# Fitting a minibinder to the thioesterase THEM4

This site on the acyl-coenzyme A thioesterase THEM4 from Glycomyces posed a mixed chemical problem: exposed hydrophobic side chains lay among charged residues and open backbone. A binder had to cover the oily patches without depriving polar groups of partners. All structures and binding outcomes here were computational predictions, with no assay behind them.

Target sequence: MEDLELRRKAVAELGRELRSLMETVARTETPTEDLQELAGEVQRLEARFTGRRRERSEIPGVDVFPFGLRMYSPATGHGSAFAPPLEIEETEDGLVGRCALGVAHEGPPGYAHGGMSAMLLDELMGWACAAKGLPAMTIALDVRYQRPVPVEMPLLLRARVTGIEGRKITVSGSVVPEDDPQTILVAAEGRFVAPDLDRARSLFPGAKGYQN

Starting binder, 64 residues: FLEKVYKVEALLKEVRELKKDPLLQEIFKGAQIIINMMKAGVDIPQKKLILHAIKSYLERVRAL

Folding the sequences together gives this model.
């Protein structure tokens, strides 16, 4: 049996290197011929992953479902090449997330793609629901882009549950500069629905996984 | 922190005895695996938040 802690560390280390590579790729002005050769090297590296490939619906072996150990999450996963990743903690008023976005997440030059803010807020808001004991799925997310989000800027994200009405949960959130938290860059209001707490099927992989 | 982990484990044990639905038992197994990792000192990102979420979920299920 494989040591889960050792495997998680290896997954996280590889994820960190992949994120560094993605940032380098997005910034490079390396000559065309070198890029062509590098593409071949990446293809050969991919072929070195010779172990079994999990099925699309299969939980990764390093994860523990449903309680949020998601090593490949595009928002929080330390094993993800795509994640910033977002680091989340509790506060008295809700949840706070911290990250910075890279050039690999660029939309307009110098600024993060607006979809990155939406994805990170959706993730943080879902965790805010879970912290209330109501893991939930997003049914609506209303995002207002008040100011552009510079890449490489340390960000503070906030999410707070504003209402619980049966299985319906409303959450507010924002993205601000970490060093100027009174300036709102992005604001959002989300509506979430929790499945019945007795219906494990919607929260468990045997019921086709939990829907984020 | 570790004292909180043991308190949540006690709550898990209580709720498992009260709620015998086989489908819920799979969720409880997942919670126990995470609790065991925490007891063993495994480095888990957001461990305090995860523990709180497990606790809050169990409290709501107990109240049903």
């Amino acid at each position: 049996m494989e040591d889960l802690e050792l495997r998680r560390k290896a997954v996280a280390e590889l994820g960190r290197e992949l994120r560094s590579l993605m940032e380098t790729v997005a910034r490079t002005e390396t000559p065309t011929e070198d890029l062509q050769e590098l593409a071949g090297e990446v293809q050969r590296l991919e072929a070195r992953f010779t172990g079994r490939r999990r099925e699309r619906s299969e939980i990764p072996g390093v994860d523990v479902f449903p309680f949020g150990l998601r090593m490949y999450s595009p928002a929080t996963g330390h094993g993800s090449a795509f994640a910033p990743p977002l680091e989340i903690e509790e506060t008295e008023d809700g949840l706070v997330g911290r990250c910075a976005l890279g050039v690999a997440h660029e939309g307009p030059p110098g600024y993060a793609h607006g979809g990155m803010s939406a994805m990170l807020l959706d993730e943080l808001m879902g965790w805010a629901c879970a912290a209330k004991g109501l893991p939930a799925m997003t049914i609506a997310l209303d995002v207002r882009y008040q100011r552009p989000v510079p890449v490489e800027m340390p960000l503070l994200l906030r999410a707070r549950v504003t209402g619980i009405e049966g299985r319906k949960i409303t959450v507010s959130g924002s993205v601000v500069p970490e060093d100027d938290p009174q300036t709102i860059l992005v604001a959002a209001e989300g509506r979430f629905v929790a499945p019945d707490l007795d219906r494990a099927r919607s929260l468990f992989p045997g019921a086709k996984g939990y829907q984020n | 922190f570790l004292e909180k982990v043991y308190k949540v484990e006690a709550l898990l044990k209580e709720v498992r005895e009260l709620k015998k639905d086989p489908l819920l038992q799979e969720i409880f197994k997942g919670a126990q695996i995470i609790i065991n990792m925490m007891k063993a000192g495994v480095d888990i990102p957001q461990k305090k938040l995860i523990l709180h979420a497990i606790k809050s979920y169990l409290e709501r299920v107990r109240a049903l």

Each step made replacements in the template, the best binder up to that point.

## Step 1: Leu24, Met37, Leu64

Asparagine went in place of Leu24, alanine in place of Met37 and glutamate in place of Leu64. On helix 2, Leu24 had touched target Leu197, and Met37 target Leu4 and Leu69; Leu64 had no regular partner. Adding these replacements was predicted to make binding far weaker. No reliable complex emerged, possibly because hydrophobic cover was lost.

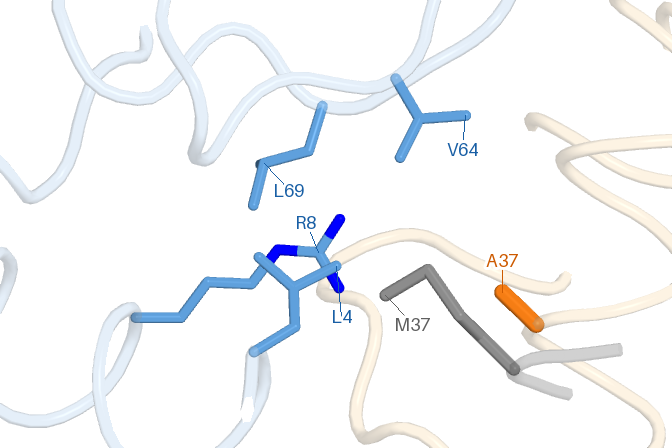
Alanine (orange) in place of Met37 (gray), with target Leu4, Arg8, Val64 and Leu69 (blue). In every panel, a dashed line is a polar contact in that particular model; the text counts only contacts that most of the models share.

## Step 2: Ser56, Arg60

Helix 3 took tyrosine in place of Ser56 and tryptophan in place of Arg60. The originals had hydrogen-bonded to the target backbone at Ala131 and Lys132, respectively. The variant's predicted binding greatly underperformed the template's. Its placement was uncertain, and the bulky rings may have disrupted those bonds.

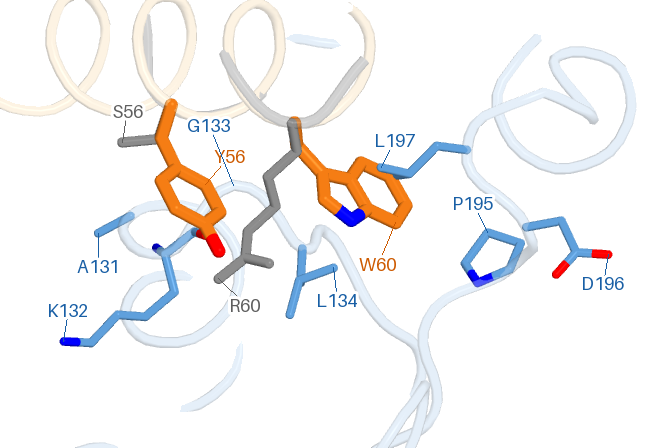
Tyr56 and Trp60, laid onto the template's pose, near target Ala131, Lys132 and Leu134.

## Step 3: Ala31, Val42, Ser56

Tyrosine went in place of Ala31, histidine in place of Val42 and aspartate in place of Ser56. Their target partners had been Phe67, Glu5 and Ala131, respectively. Grafting these onto the template greatly loosened its modelled grip, leaving no dependable pose. Crowding at target Phe67, or a carboxylate facing backbone oxygen, could have contributed.

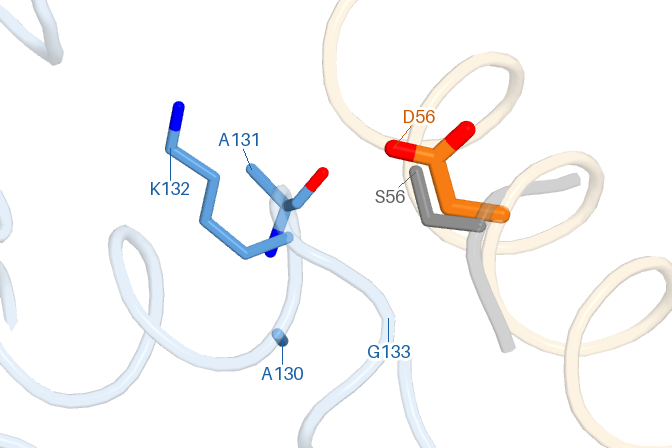
Aspartate in place of Ser56, near target Ala131 and Lys132.

## Step 4: Ala53

Helix 3 took glutamate in place of Ala53, which had rested against target Ala130. Adding it was expected to make binding far weaker. The binder could not be placed with confidence, probably because burying a charge against this nonpolar patch was costly.

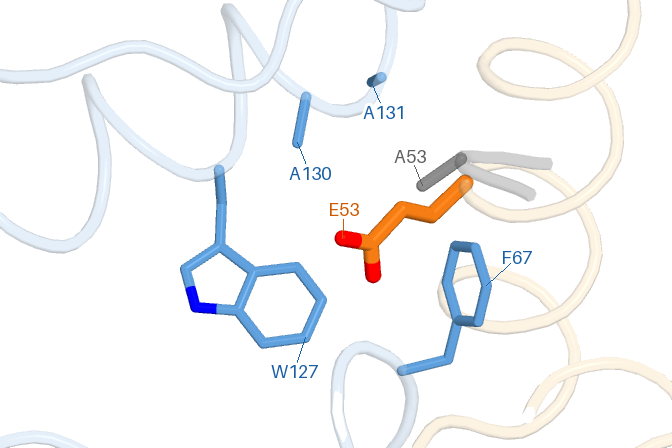
Glutamate in place of Ala53, near target Phe67, Trp127 and Ala130.

## Step 5: Arg60

Methionine went in place of Arg60, which had lain along target Lys132, Gly133 and Leu134 and bonded to that loop's backbone. In predicted binding, the variant fell far short of the template. No trustworthy pose remained. Methionine's side chain cannot donate a hydrogen bond, suggesting that arginine's charged tip mattered.

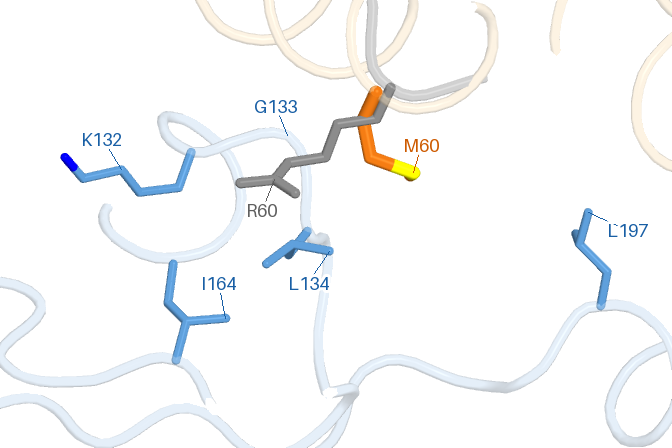
Methionine in place of Arg60, near target Lys132, Gly133 and Leu134.

## Step 6: Leu23

Helix 2 took isoleucine in place of Leu23, a neighbour of target Ala200. Grafting it on left the computed grip about unchanged, and it was not kept. Ile23 touched target Arg201 instead, while other residues reached target Met1 and Phe204. The two isomers apparently offered similar packing.

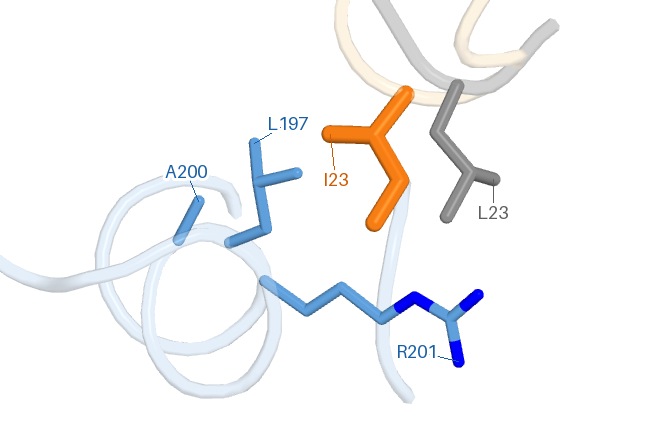
Isoleucine in place of Leu23, near target Leu197, Ala200 and Arg201.

## Step 7: Gly30, Leu49

Leucine went in place of Gly30, which had grazed target Val64, Phe65 and Phe67, and lysine in place of Leu49, which had nestled among target Ile88, Glu90, Leu95 and Trp127. Adding both was predicted to weaken binding greatly. No convincing complex formed; either crowding at position 30 or charge in a largely hydrophobic pocket might have been responsible.

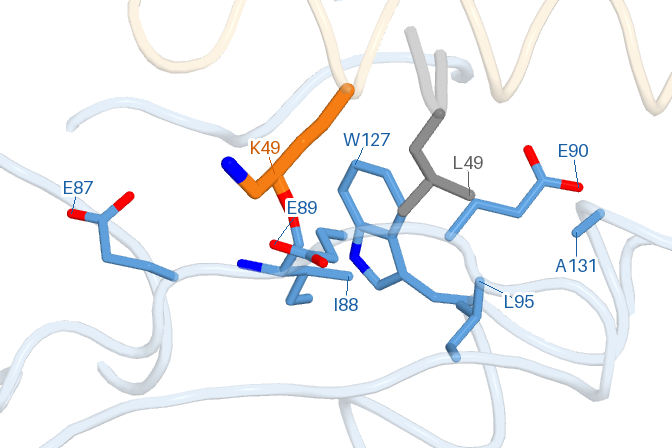
Lysine in place of Leu49, near target Ile88, Glu90, Leu95 and Trp127.

## Step 8: Ile33, Val61

Lysine went in place of Ile33, which had touched target Val64, and phenylalanine in place of Val61, which lacked a steady partner. The variant's modelled binding underperformed the template's. Lys33 kept the contact, Phe61 made none, and binder Tyr57 gained target Ala130, so the contacts did not explain the decline.

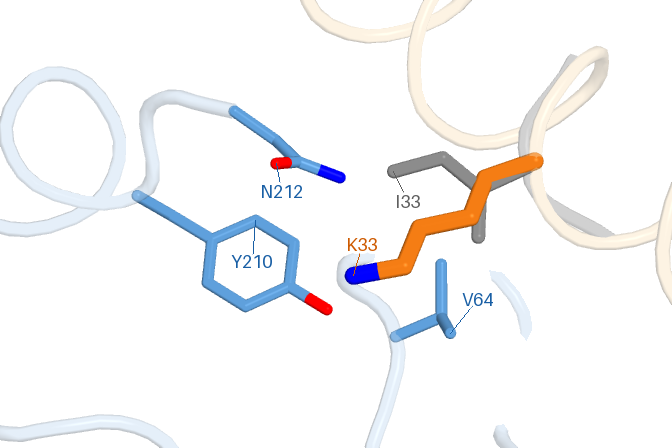
Lysine in place of Ile33, near target Val64, Tyr210 and Asn212.

## Step 9: Leu23, Leu49, Ile50

Lysine went in place of Leu23, glutamate in place of Leu49 and valine in place of Ile50. Leu23 had met target Ala200, Leu49 the pocket at target Ile88, and Ile50 target Leu69 and Trp127. Grafting these on sharply loosened the predicted grip. The pose was unresolved; charge at position 49 was again a suspect, though never tested alone.

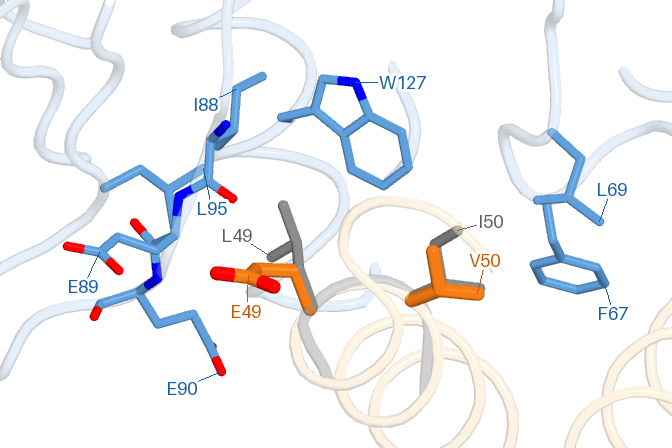
Glu49 and Val50, laid onto the template's pose, near target Leu69, Ile88, Glu90 and Trp127.

## Step 10: Val42, Tyr57

Isoleucine went in place of Val42, beside target Glu5, and aspartate in place of Tyr57, which had leaned on target Phe67 and Pro135. Adding the pair was expected to make binding much weaker. No reliable arrangement appeared. Trading an aromatic ring for a short acid seemed the likelier cause.

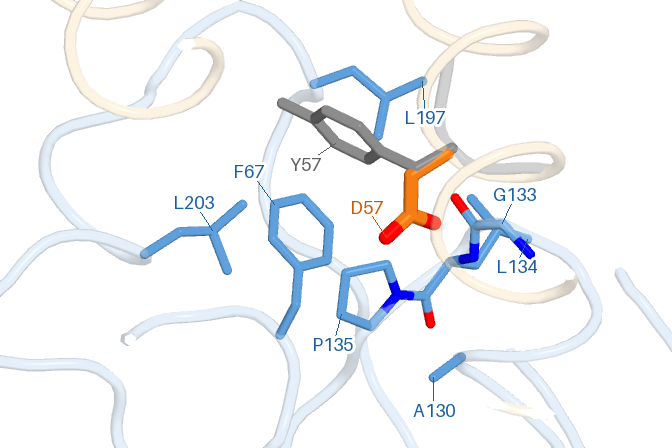
Aspartate in place of Tyr57, laid onto the template's pose, near target Phe67 and Pro135.

## Step 11: Leu23

Phenylalanine went in place of Leu23, whose partner had been target Ala200. The variant's predicted binding outperformed the template's, and it became the new template. Phe23 spanned target Leu197, Ala200 and Arg201, although binder Ile33 lost target Val64. The broader ring probably covered this target helix more fully than leucine or isoleucine had.

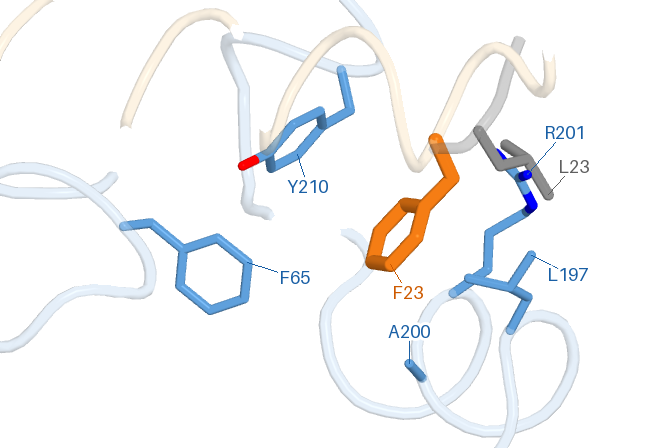
Phenylalanine in place of Leu23, near target Leu197, Ala200 and Arg201.

## Step 12: Gly30, Val42

Asparagine went in place of Gly30, which had brushed target Val64 and Phe65, and phenylalanine in place of Val42, next to target Glu5. Grafting both onto the template loosened its modelled grip. Asn30 met target Val64 and bonded to the backbone of target Phe65, Phe42 kept valine's partner, and binder His52 reached target Ala131. These contacts left the setback unexplained.

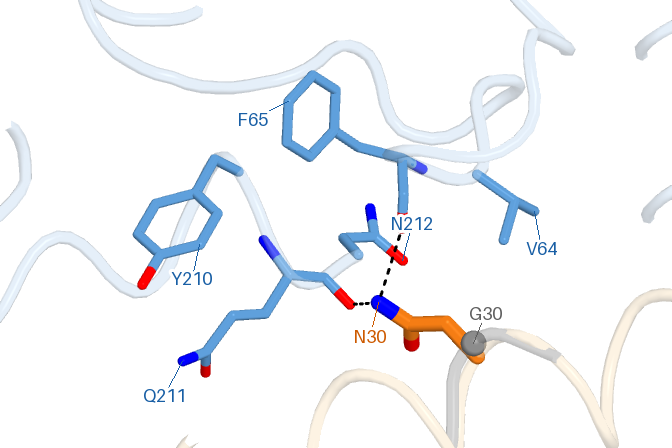
Asparagine in place of Gly30, near target Val64 and Phe65.

## Step 13: Leu18, Val42

Glutamate went in place of Leu18, on helix 1 with no steady target contact, and phenylalanine in place of Val42, in the loop by target Glu5. Adding them was predicted to make binding tighter, and both joined the template. Phe42 now covered target Met1, Leu4 and Glu5. That wider packing plausibly helped, though Glu18 could have acted indirectly.

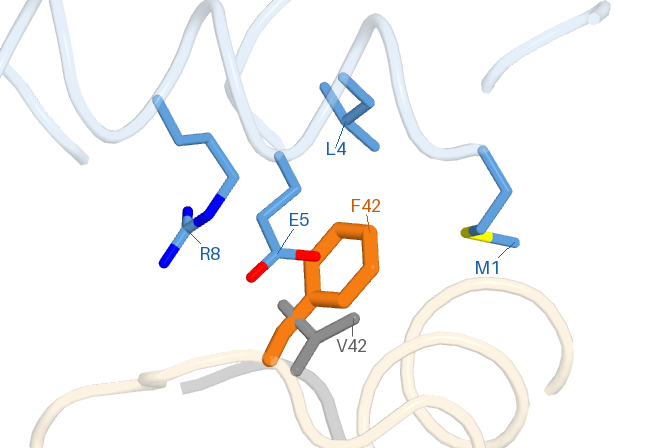
Phenylalanine in place of Val42, near target Met1, Leu4, Glu5 and Arg8.

## Step 14: Glu17, Asn36

Lysine went in place of Glu17, outside the interface, and aspartate in place of Asn36, which had skimmed target Met1. The variant's computed binding paralleled that of the template, which was retained. Lys17 found no partner and Asp36 stayed peripheral, probably leaving the charges little to act on.

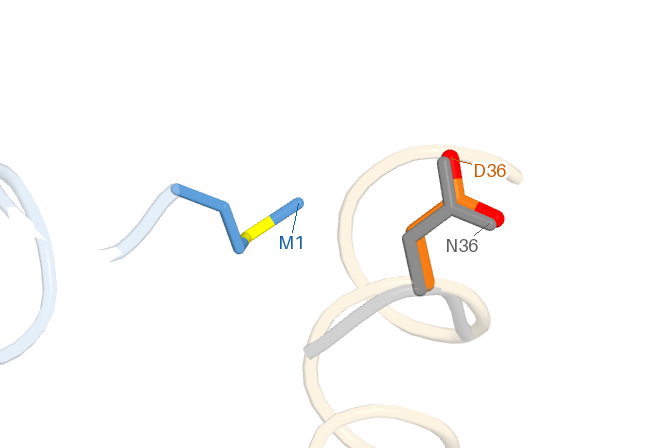
Aspartate in place of Asn36, near target Met1.

## Step 15: Gly30, Asn36, Ala53

Asparagine went in place of Gly30, aspartate in place of Asn36 and isoleucine in place of Ala53. Gly30 had grazed target Val64 and Phe65, Asn36 had grazed target Met1, and Ala53 had sat on target Ala130. Grafting all three on improved the predicted grip, and they were carried forward.

Ile53 reached target Trp127, Ala130 and Ala131, Asn30 again bonded to target Phe65's backbone, and Asp36 had no lasting contact. Binder Asp43 gained a backbone bond to target Glu5, while binder Arg60 lost its packing against target Lys132. Nonpolar bulk at position 53 was a plausible benefit, but no variant isolated it.

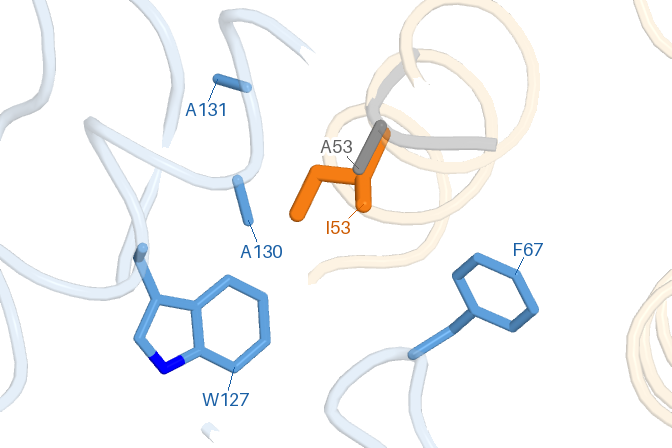
Isoleucine in place of Ala53, near target Trp127, Ala130 and Ala131.

## Step 16: Phe42

Leucine went in place of Phe42, which by then lay across target Met1, Leu4, Glu5 and Arg8. Adding it was expected to make binding weaker. Leu42 held only target Met1 and Glu5, and binder Asp43 lost its bond to the latter. The ring probably both covered this helix and steadied the binder's loop.

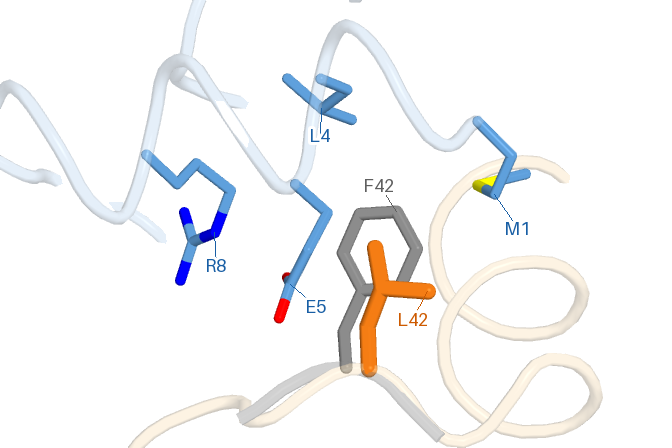
Leucine in place of Phe42, near target Met1, Leu4, Glu5 and Arg8.

## Step 17: Leu24, Ile44, Ile50

Methionine went in place of Leu24, threonine in place of Ile44 and leucine in place of Ile50. Leu24 had pressed on target Leu197, Ile44 had brushed target Arg8 and Leu69, and Ile50 had met target Leu69 and Trp127. The variant's predicted binding greatly underperformed the template's. Leu50 kept its partners, but Met24 made only glancing contact, Thr44 disengaged and binder Phe42 lost target Leu4. Several small losses may have accumulated.

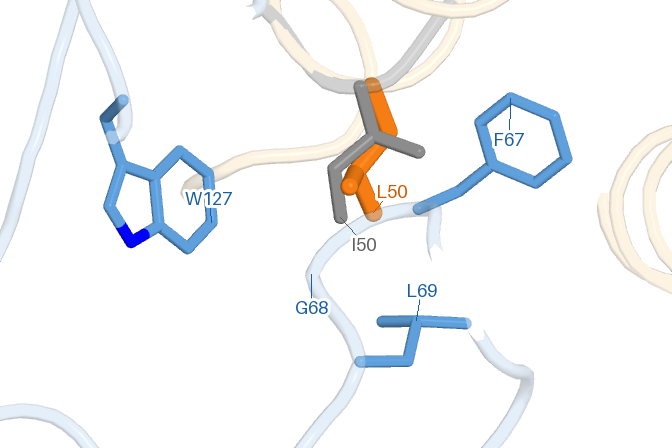
Leucine in place of Ile50, near target Leu69 and Trp127.

## Step 18: Asp43, Ile54

Isoleucine went in place of Asp43, whose backbone had bonded to target Glu5 and Arg8, and valine in place of Ile54, which had touched target Phe67. Grafting these on loosened the modelled grip. Those contacts survived, though binder Ile27 lost target Pro66. Thinner packing, or removing an acid near target Arg8, might have been the cause.

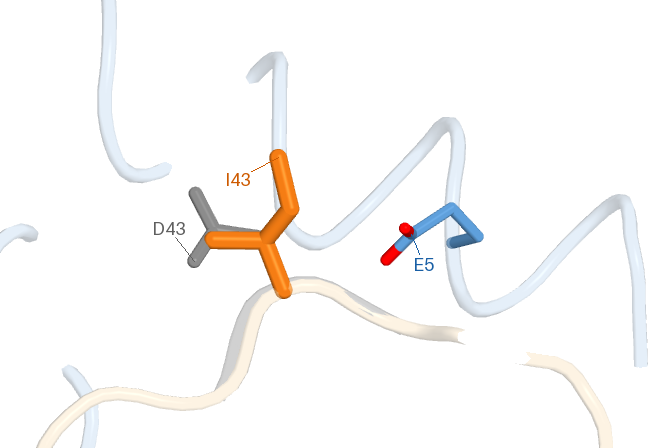
Isoleucine in place of Asp43, near target Glu5.

## The resulting design

The best design came from step 15 and was predicted to bind far better than the start. It carried the replacements Glu18, Phe23, Asn30, Asp36, Phe42 and Ile53.

Final sequence: FLEKVYKVEALLKEVREEKKDPFLQEIFKNAQIIIDMMKAGFDIPQKKLILHIIKSYLERVRAL

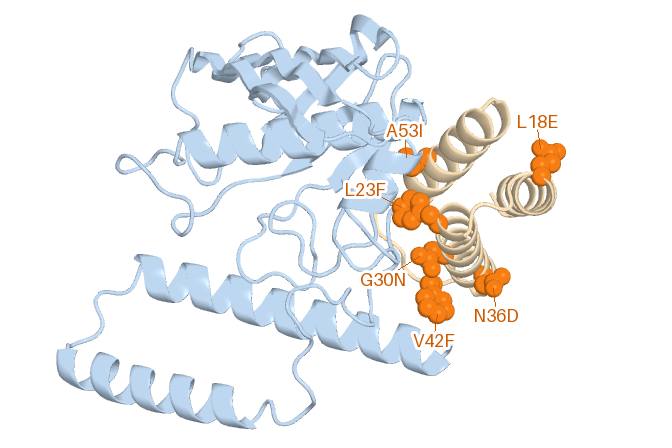
The final complex, with the target pale blue, the binder pale orange and side chains that differ from the start as orange spheres.

## What this target wanted

The predictions favored phenylalanine at binder positions 23 and 42, against the target helices around Ala200 and Leu4; single replacements supported both. Between them, binder Ile27, Ala31, Ile34, Met37, Ile54 and Tyr57 covered the target loop bearing Phe67 and Leu69, while nonpolar Leu49, Ile50 and Ile53 gathered around target Trp127.

The favored polar contacts joined binder Arg60, Ser56 and Asn30 to target backbone, His52 to target Glu90, and the backbone of Asp43 to target Glu5 and Arg8. Of these, only Arg60 was tested alone, and Asn30 appeared in both a predicted gain and a predicted loss.

The predictions argued most directly against an acid at 53, losing arginine at 60 and shrinking the ring at 42. Combined replacements also cautioned against charge at 49 or 57, replacing serine at 56, and thinning the hydrophobic cover at 24 and 37.